The target was a phospholipase A2, a phospholipid-cleaving enzyme, from Lysobacter sp. cf310, and its sequence may represent just one domain of the protein.

Target sequence: MCEALRQDVPEGCNVNAPPPVTMNGCGSAGTAGLVPDHLLAPHYVVYGPSTGTVDHTALVVAPFGAVFTSACNAHDACYGHWGADKATCDNSLRNDMVNGANSLIPSSELPRYSTYIQQQANWYSQGLQNPIVESFASNAAYQSAQKQGQCRAYRNLIDQYCN

Starting design, an 83-residue minibinder: SINGFLRLILDGFERHKDELTEEKRRWVRKSLRDNLRDDSQILRDHPDLPEEFREEDEEAVEVIKDFLRKHFGFTDEELEEIM

The predicted pose of the binder on its target:
Amino acid sequence: MCEALRQDVPEGCNVNAPPPVTMNGCGSAGTAGLVPDHLLAPHYVVYGPSTGTVDHTALVVAPFGAVFTSACNAHDACYGHWGADKATCDNSLRNDMVNGANSLIPSSELPRYSTYIQQQANWYSQGLQNPIVESFASNAAYQSAQKQGQCRAYRNLIDQYCN
Amino acid sequence: SINGFLRLILDGFERHKDELTEEKRRWVRKSLRDNLRDDSQILRDHPDLPEEFREEDEEAVEVIKDFLRKHFGFTDEELEEIM
């Protein structure tokens, strides 16, 4: 068992130092840099520079802080779980974003934003599954996270069966 | 929201339009039409959103309309029917 596991370690996996789960909030890993940590106004920002990244200083941001960070961390963890289904991860993101916002936004403010939050969460979840977004961003993010998750899974299997 | 995803869709279209199948072009058109409808409905259904949110939504609507005109030939009548 142990020797077969070591021989099956994926190419490019340093099983002795596997990459940790990336949990940078709604950064580049699991959401391909497409989902914000904050509740934003609907906004088409012409990028300030040609970098292709959202410039948060140019955006209208609701005054409740990073209400989606926990949802994005869970999404990152889902993509990084070897064998997880991408659509399942993306659909969980919607509910996690709504729950995160509901828990962090004061209850006196929620009625003002509630339908908007649900619409935005649905947009982000469906956006990651949009064929254009998948072709140019979110499939690559998912596959990269899966490779890292596979490496971590082999580390765990080696720990279990080689000791 | 239309920010990161709409921008990726718009930029992806501009950079790769010679590589897009008719099926992918149809998805881009549908995504933009659906976003125009939804953002327009936000303006109608949520009058109590903060003024800055409403102003940003209005700007997003105009960006989507301009893209639909430029790349998909939508007329002002067709855009108004969606909104």

The site comprised a largely helical stretch of the target, from Arg112 to Phe136, and neighboring loops that included Leu34, Leu40 and Val60. The binder met this surface with three helices and adjoining loops. All structures and changes in binding described here were computed, and none was measured.

## Candidate 1

The binder variant Lys24→Gln/Asn35→Gln/Asp39→Asn was predicted to bind the target less well than the starting design. In the binder's second helix, Asn35 had hydrogen-bonded to target Trp123, Lys24 had only grazed target Ser135, and Asp39 had lacked a steady partner. A longer amide at position 35 may have disturbed the hydrogen bond, but the variant could not be placed reliably, and the three effects could not be separated. The starting design remained the working design.

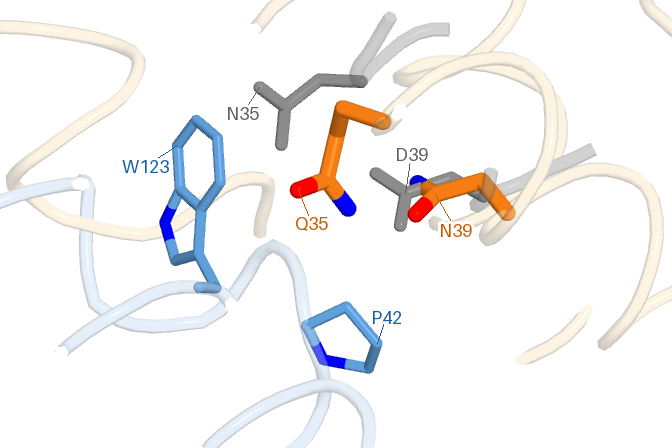
Asn35→Gln and Asp39→Asn are shown near target Pro42 and Trp123, with old side chains in gray, new ones in orange and target residues in blue. Throughout, dashed lines are the polar contacts of just the one model drawn; the description keeps to bonds found in a majority of the models.

## Candidate 2

Arg7→Ser/Ile9→Arg/Asp11→His, in the first helix, appeared to impair binding when modeled. Binder Arg7 had rested on target Tyr44 and hydrogen-bonded to the backbone of target Gly52. Binder Ile9 had touched target Asn130, while Asp11 made no lasting contact. Exchanging a hydrophobic interface residue for a charged one may have been costly, but no dependable binding arrangement emerged to show this. The mutations were dropped.

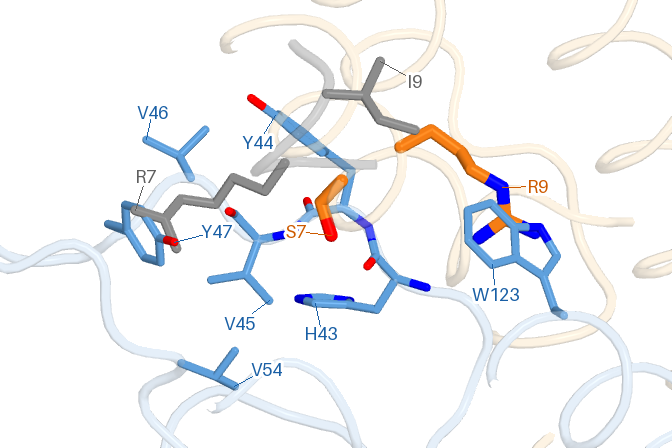
Arg7→Ser and Ile9→Arg are overlaid on the earlier pose, near target His43 to Tyr47, Val54 and Trp123.

## Candidate 3

Set against the working design, Arg7→Glu/Asn35→Arg/Arg37→Lys was a much stronger predicted binder. Binder Glu7 gave up the contacts with target Tyr44 and Gly52 and merely brushed Val45, Tyr47 and Gly48. Binder Arg35 lay against target Trp123 without the former hydrogen bond, and position 37 stayed clear of the target. Arginine can stack well on an aromatic ring, but the contacts did not explain so large a gain, and no single mutation could be credited. All three were carried forward.

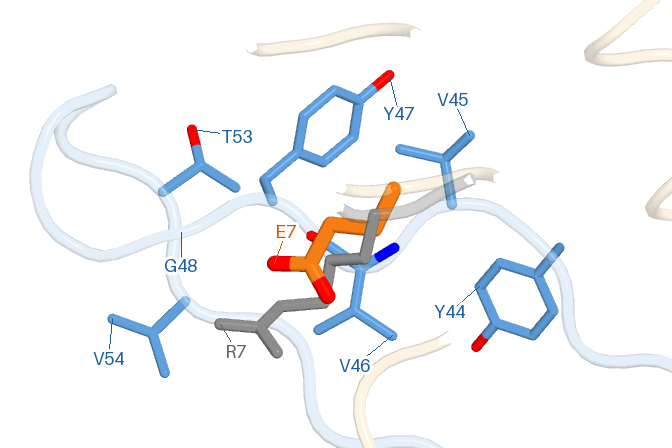
Arg7→Glu is shown beside target Tyr44 to Gly48, Thr53 and Val54.

## Candidate 4

With Glu56→Asp, in the third helix, predicted binding suffered greatly. The binder's glutamate had lain against target Ala41, Pro42 and Val60, whereas aspartate scarcely reached His43. The binder shifted, and its Phe5 lost contact with target Gly127 and Leu128. Since the charge was unchanged, the shorter reach of aspartate was the likely cause. Glu56 was retained.

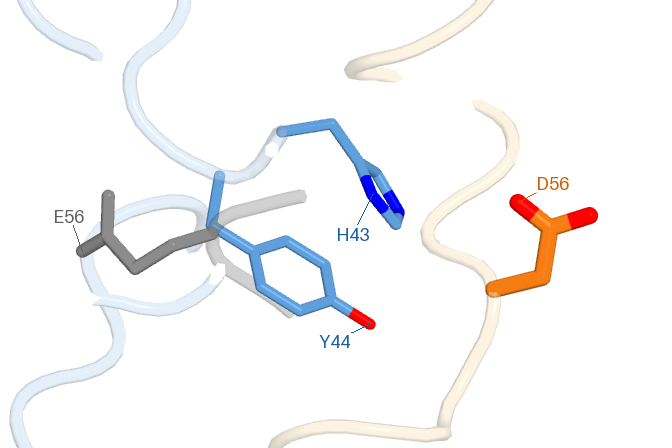
Glu56→Asp is shown near target His43 and Tyr44, with the old binder overlaid on the new pose.

## Candidate 5

In terms of computed binding, Asn3→Ile/Arg35→Trp/Asp48→Glu was a large step backward. Near the binder's N-terminus, Asn3 had just grazed target His43, while isoleucine covered Pro42 to Val45. Binder Trp35 still met target Trp123, and Glu48, in the loop after the second helix, kept the backbone hydrogen bond to target Arg112. These preserved and added contacts left the loss unexplained, a reminder that more contact need not mean a better fit. The working design was unchanged.

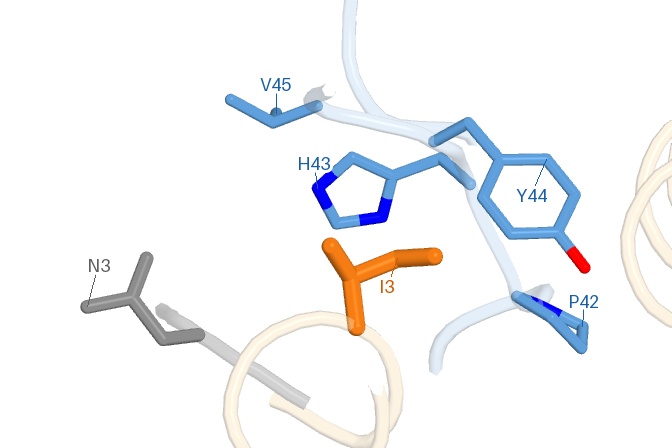
Asn3→Ile is shown against target Pro42 to Val45, with the old binder overlaid on the new pose.

## Candidate 6

Ile2→Met/Phe5→Arg/Leu49→Lys seemed highly unfavorable to predicted binding. Binder Phe5, in the first helix, had occupied a mostly hydrophobic patch formed by target Leu34, Val35, Tyr124, Gly127, Leu128 and Val133. Binder Ile2 had touched target Pro36 and Leu40, and binder Leu49 had touched target Tyr113. The variant found no reliable pose, plausibly because two charged groups had replaced nonpolar contacts and charges are costly to bury. It was set aside.

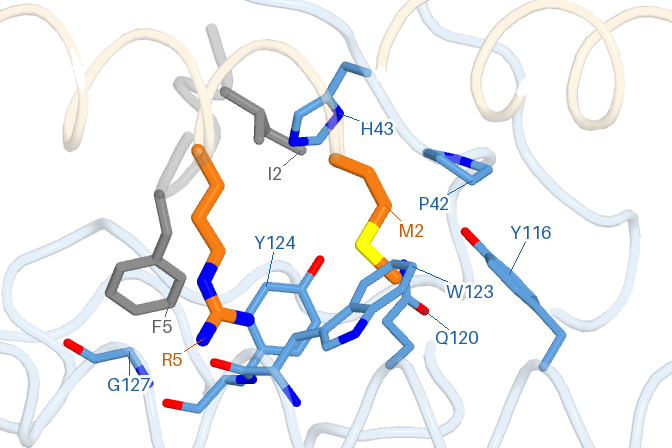
Phe5→Arg and Ile2→Met are overlaid on the earlier pose, near target Pro42, His43, Tyr116, Gln120, Trp123, Tyr124 and Gly127.

## Candidate 7

The Leu10→Phe variant was predicted to bind the target better. Neither side chain at this first-helix position touched the target consistently. Elsewhere, binder Ile42 gained contact with target Thr115, and binder Glu59 lost contact with target Tyr44. The larger ring may have adjusted the binder's own packing, although the contacts gave no direct explanation. Phe10 joined the working design.

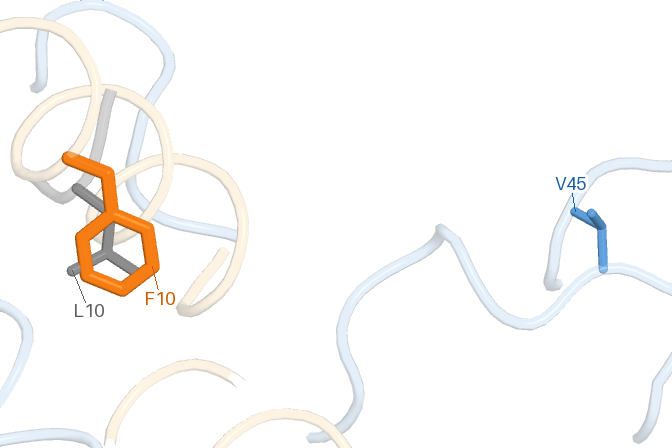
Leu10→Phe is shown with target Val45.

## Candidate 8

Modeling indicated that Trp27→His/Arg35→Asp/Phe53→Leu severely impaired binding. In the second helix, binder Trp27 had spread over target Gln126, Gln129, Asn130 and Pro131, and binder Arg35 had rested on target Trp123. In the third, binder Phe53 had nestled among target Leu39, Leu40, Pro63, Tyr113 and Tyr116. Shrinking two aromatic residues probably removed useful packing, but the charge reversal could also have contributed, and the variant's position was uncertain. None of the mutations was kept.

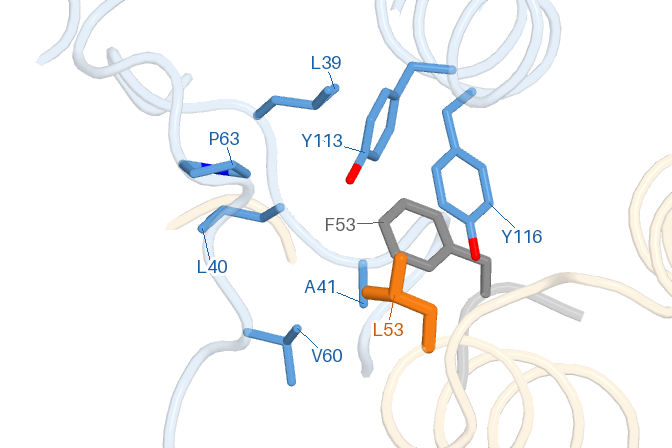
Phe53→Leu is shown among target Leu39, Leu40, Ala41, Val60, Pro63, Tyr113 and Tyr116.

## Candidate 9

Relative to the working design, Arg35→Lys/Asp38→Phe/Pro50→Gln was expected to be a far weaker binder. Binder Lys35 and Phe38 kept their predecessors' partners, target Trp123 and Gln119 respectively. Binder Pro50, however, had packed against target Arg112 and Tyr113, whereas glutamine only skimmed Pro42 and Val61. The binder moved, and its Asp48 traded a backbone hydrogen bond to target Arg112 for a salt bridge. Losing the rigid proline may have loosened this loop, though that mutation was not tested alone. The candidate was discarded.

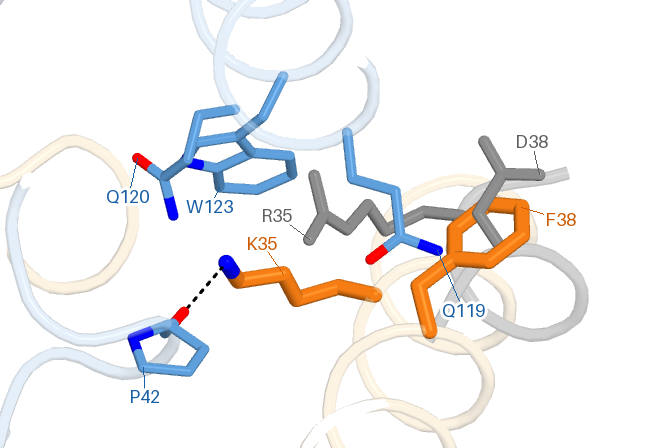
Arg35→Lys and Asp38→Phe are shown near target Pro42, Gln119, Gln120 and Trp123.

## Candidate 10

With Leu8→Asn, computed binding fell sharply. The binder's leucine, one helical turn from Phe5, had packed against target Leu34 and Val133. Asparagine left both and touched target Phe136 instead. A polar amide was presumably a poor match for two aliphatic partners, and it also favors helices less than leucine does. Leu8 stayed.

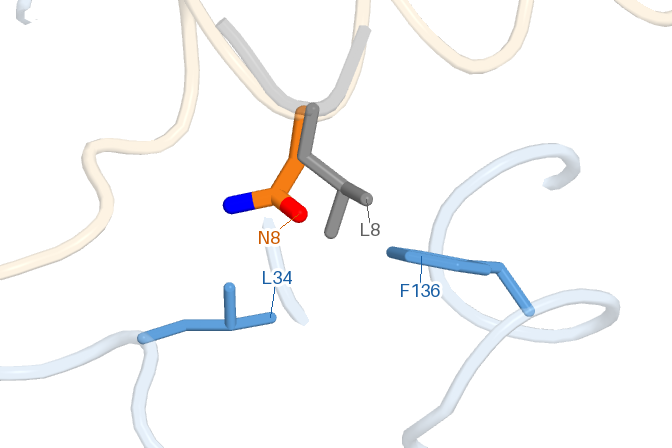
Leu8→Asn is shown with target Leu34 and Phe136, with the old binder overlaid on the new pose.

## Candidate 11

For predicted binding, Phe5→Leu/Ser31→Asn/Glu55→Tyr was a major setback. Binder Phe5 had filled the patch between target Leu34, Trp123, Tyr124, Leu128 and Val133. Binder Ser31 had lightly touched target Trp123 and Asn130, and binder Glu55 had no regular partner. The variant could not be positioned with confidence. Together with Candidate 6, this suggested that position 5 needed a large ring as well as hydrophobicity, although both candidates carried other mutations. The working design stood.

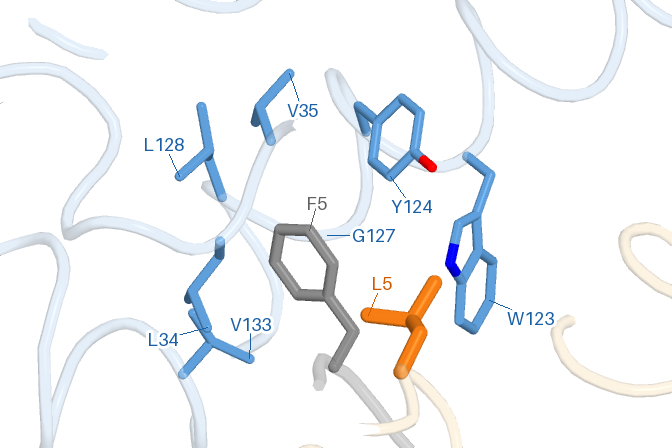
Phe5→Leu is overlaid on the earlier pose, among target Leu34, Val35, Trp123, Tyr124, Gly127, Leu128 and Val133.

## Candidate 12

Placed in the working design, Asp38→Ser appeared unfavorable to modeled binding. Both side chains at this second-helix position touched target Gln119. One turn away, binder Ile42 lost its contact with target Thr115, while binder Ile2 gained one with target Leu59. The smaller residue may have seated the helix less securely, but the local contact did not account for the result. Asp38 was kept.

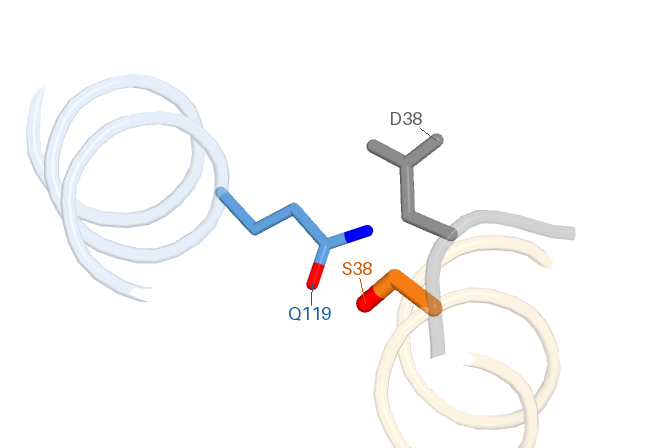
Asp38→Ser is shown beside target Gln119.

## Candidate 13

The Asp39→Arg variant was computed to bind the target more tightly. The binder's aspartate had made no steady contact, whereas arginine lay against target Tyr116 and hydrogen-bonded to Gln119 and Gln120. Binder Arg35 also gained a hydrogen bond to target Gln120, and binder Asp38 gained a backbone hydrogen bond to target Gln119. Arginine's length and multiple donors probably let it reach amides that a short side chain could not. Arg39 entered the working design.

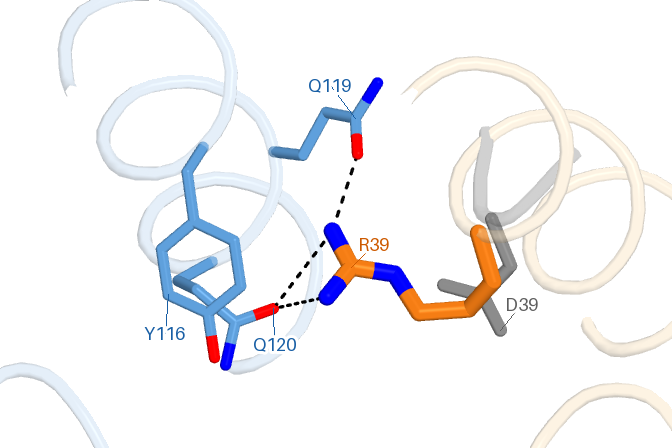
Asp39→Arg is shown with target Tyr116, Gln119 and Gln120.

## Candidate 14

Leu49→Lys, now modeled alone, appeared to weaken binding greatly. The binder's leucine had sat against target Arg112, Tyr113 and Tyr116, but lysine touched His43 instead in a shifted pose. Binder Arg35 and Arg39 both lost their hydrogen bonds to target Gln120. A positive charge was probably ill suited to a hydrophobic contact beside a target arginine, in keeping with Candidate 6. Leu49 was retained.

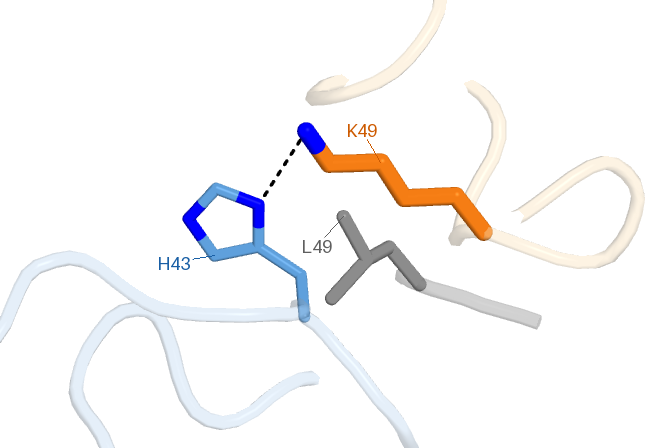
Leu49→Lys is shown near target His43, with the old binder overlaid on the new pose.

## Candidate 15

Compared with the working design, Asp48→Trp was a much weaker predicted binder. Binder Asp48 had formed a backbone hydrogen bond to target Arg112. Tryptophan lost this bond and packed against target Arg112, Tyr113 and Tyr116, the partners of binder Leu49. The binder shifted, breaking hydrogen bonds from its Arg35 to target Gln120 and from its Asp38 to target Gln119. The bulky ring seemed to have gained local contact at the expense of the wider interface, and it was not adopted.

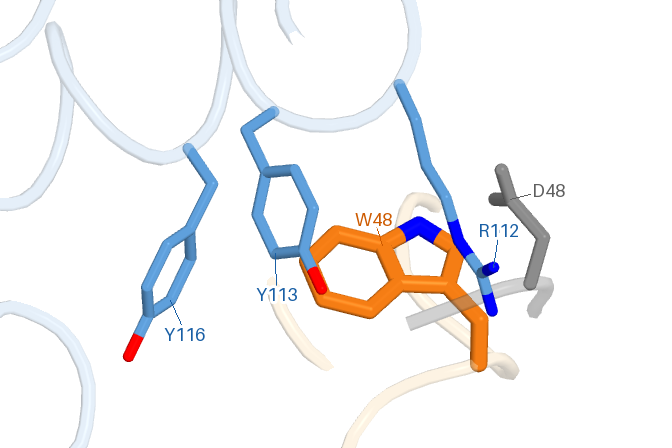
Asp48→Trp is shown against target Arg112, Tyr113 and Tyr116.

## The final design

The best design overall was Candidate 13, which carried Arg7→Glu/Leu10→Phe/Asn35→Arg/Arg37→Lys/Asp39→Arg. It was predicted to bind far better than the starting design, with a confidently modeled interface.

Final sequence: SINGFLELIFDGFERHKDELTEEKRRWVRKSLRDRLKDRSQILRDHPDLPEEFREEDEEAVEVIKDFLRKHFGFTDEELEEIM

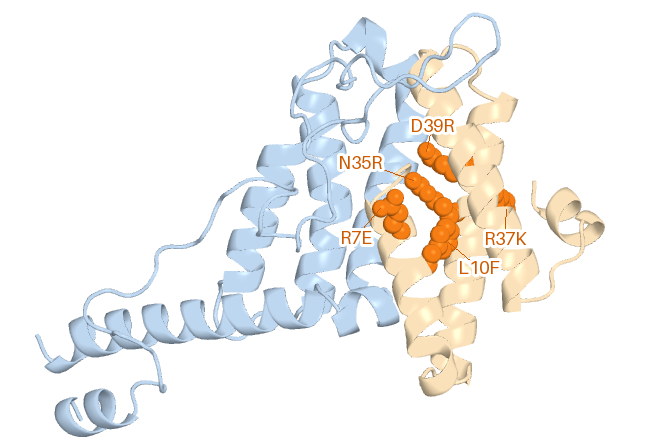
The final complex is shown with the target in pale blue, the binder in pale orange and side chains that differ from the start as orange spheres.

## What the target asked of a binder

The predictions favored two hydrophobic anchors with a polar network between them. At one end, binder Phe5 and Leu8 covered the patch around target Leu34 and Val133, with binder Trp27 nearby on target Pro131. At the other, binder Leu49, Pro50 and Phe53 gathered around target Tyr113. Single mutations supported nonpolar side chains at positions 8 and 49, while the case for Phe5, Trp27, Pro50 and Phe53 rested on combined mutations.

Between the anchors, the predictions favored long hydrogen-bond donors facing target Gln119 and Gln120, most clearly binder Arg39 and, less certainly, Arg35. They also preferred aspartate to serine at binder position 38, glutamate to aspartate at 56, and phenylalanine to leucine at 10, despite that residue's lack of steady target contact. The changes to avoid, by these predictions, were polar or charged residues in the anchors, smaller replacements for their aromatic rings, and a bulky ring at binder position 48.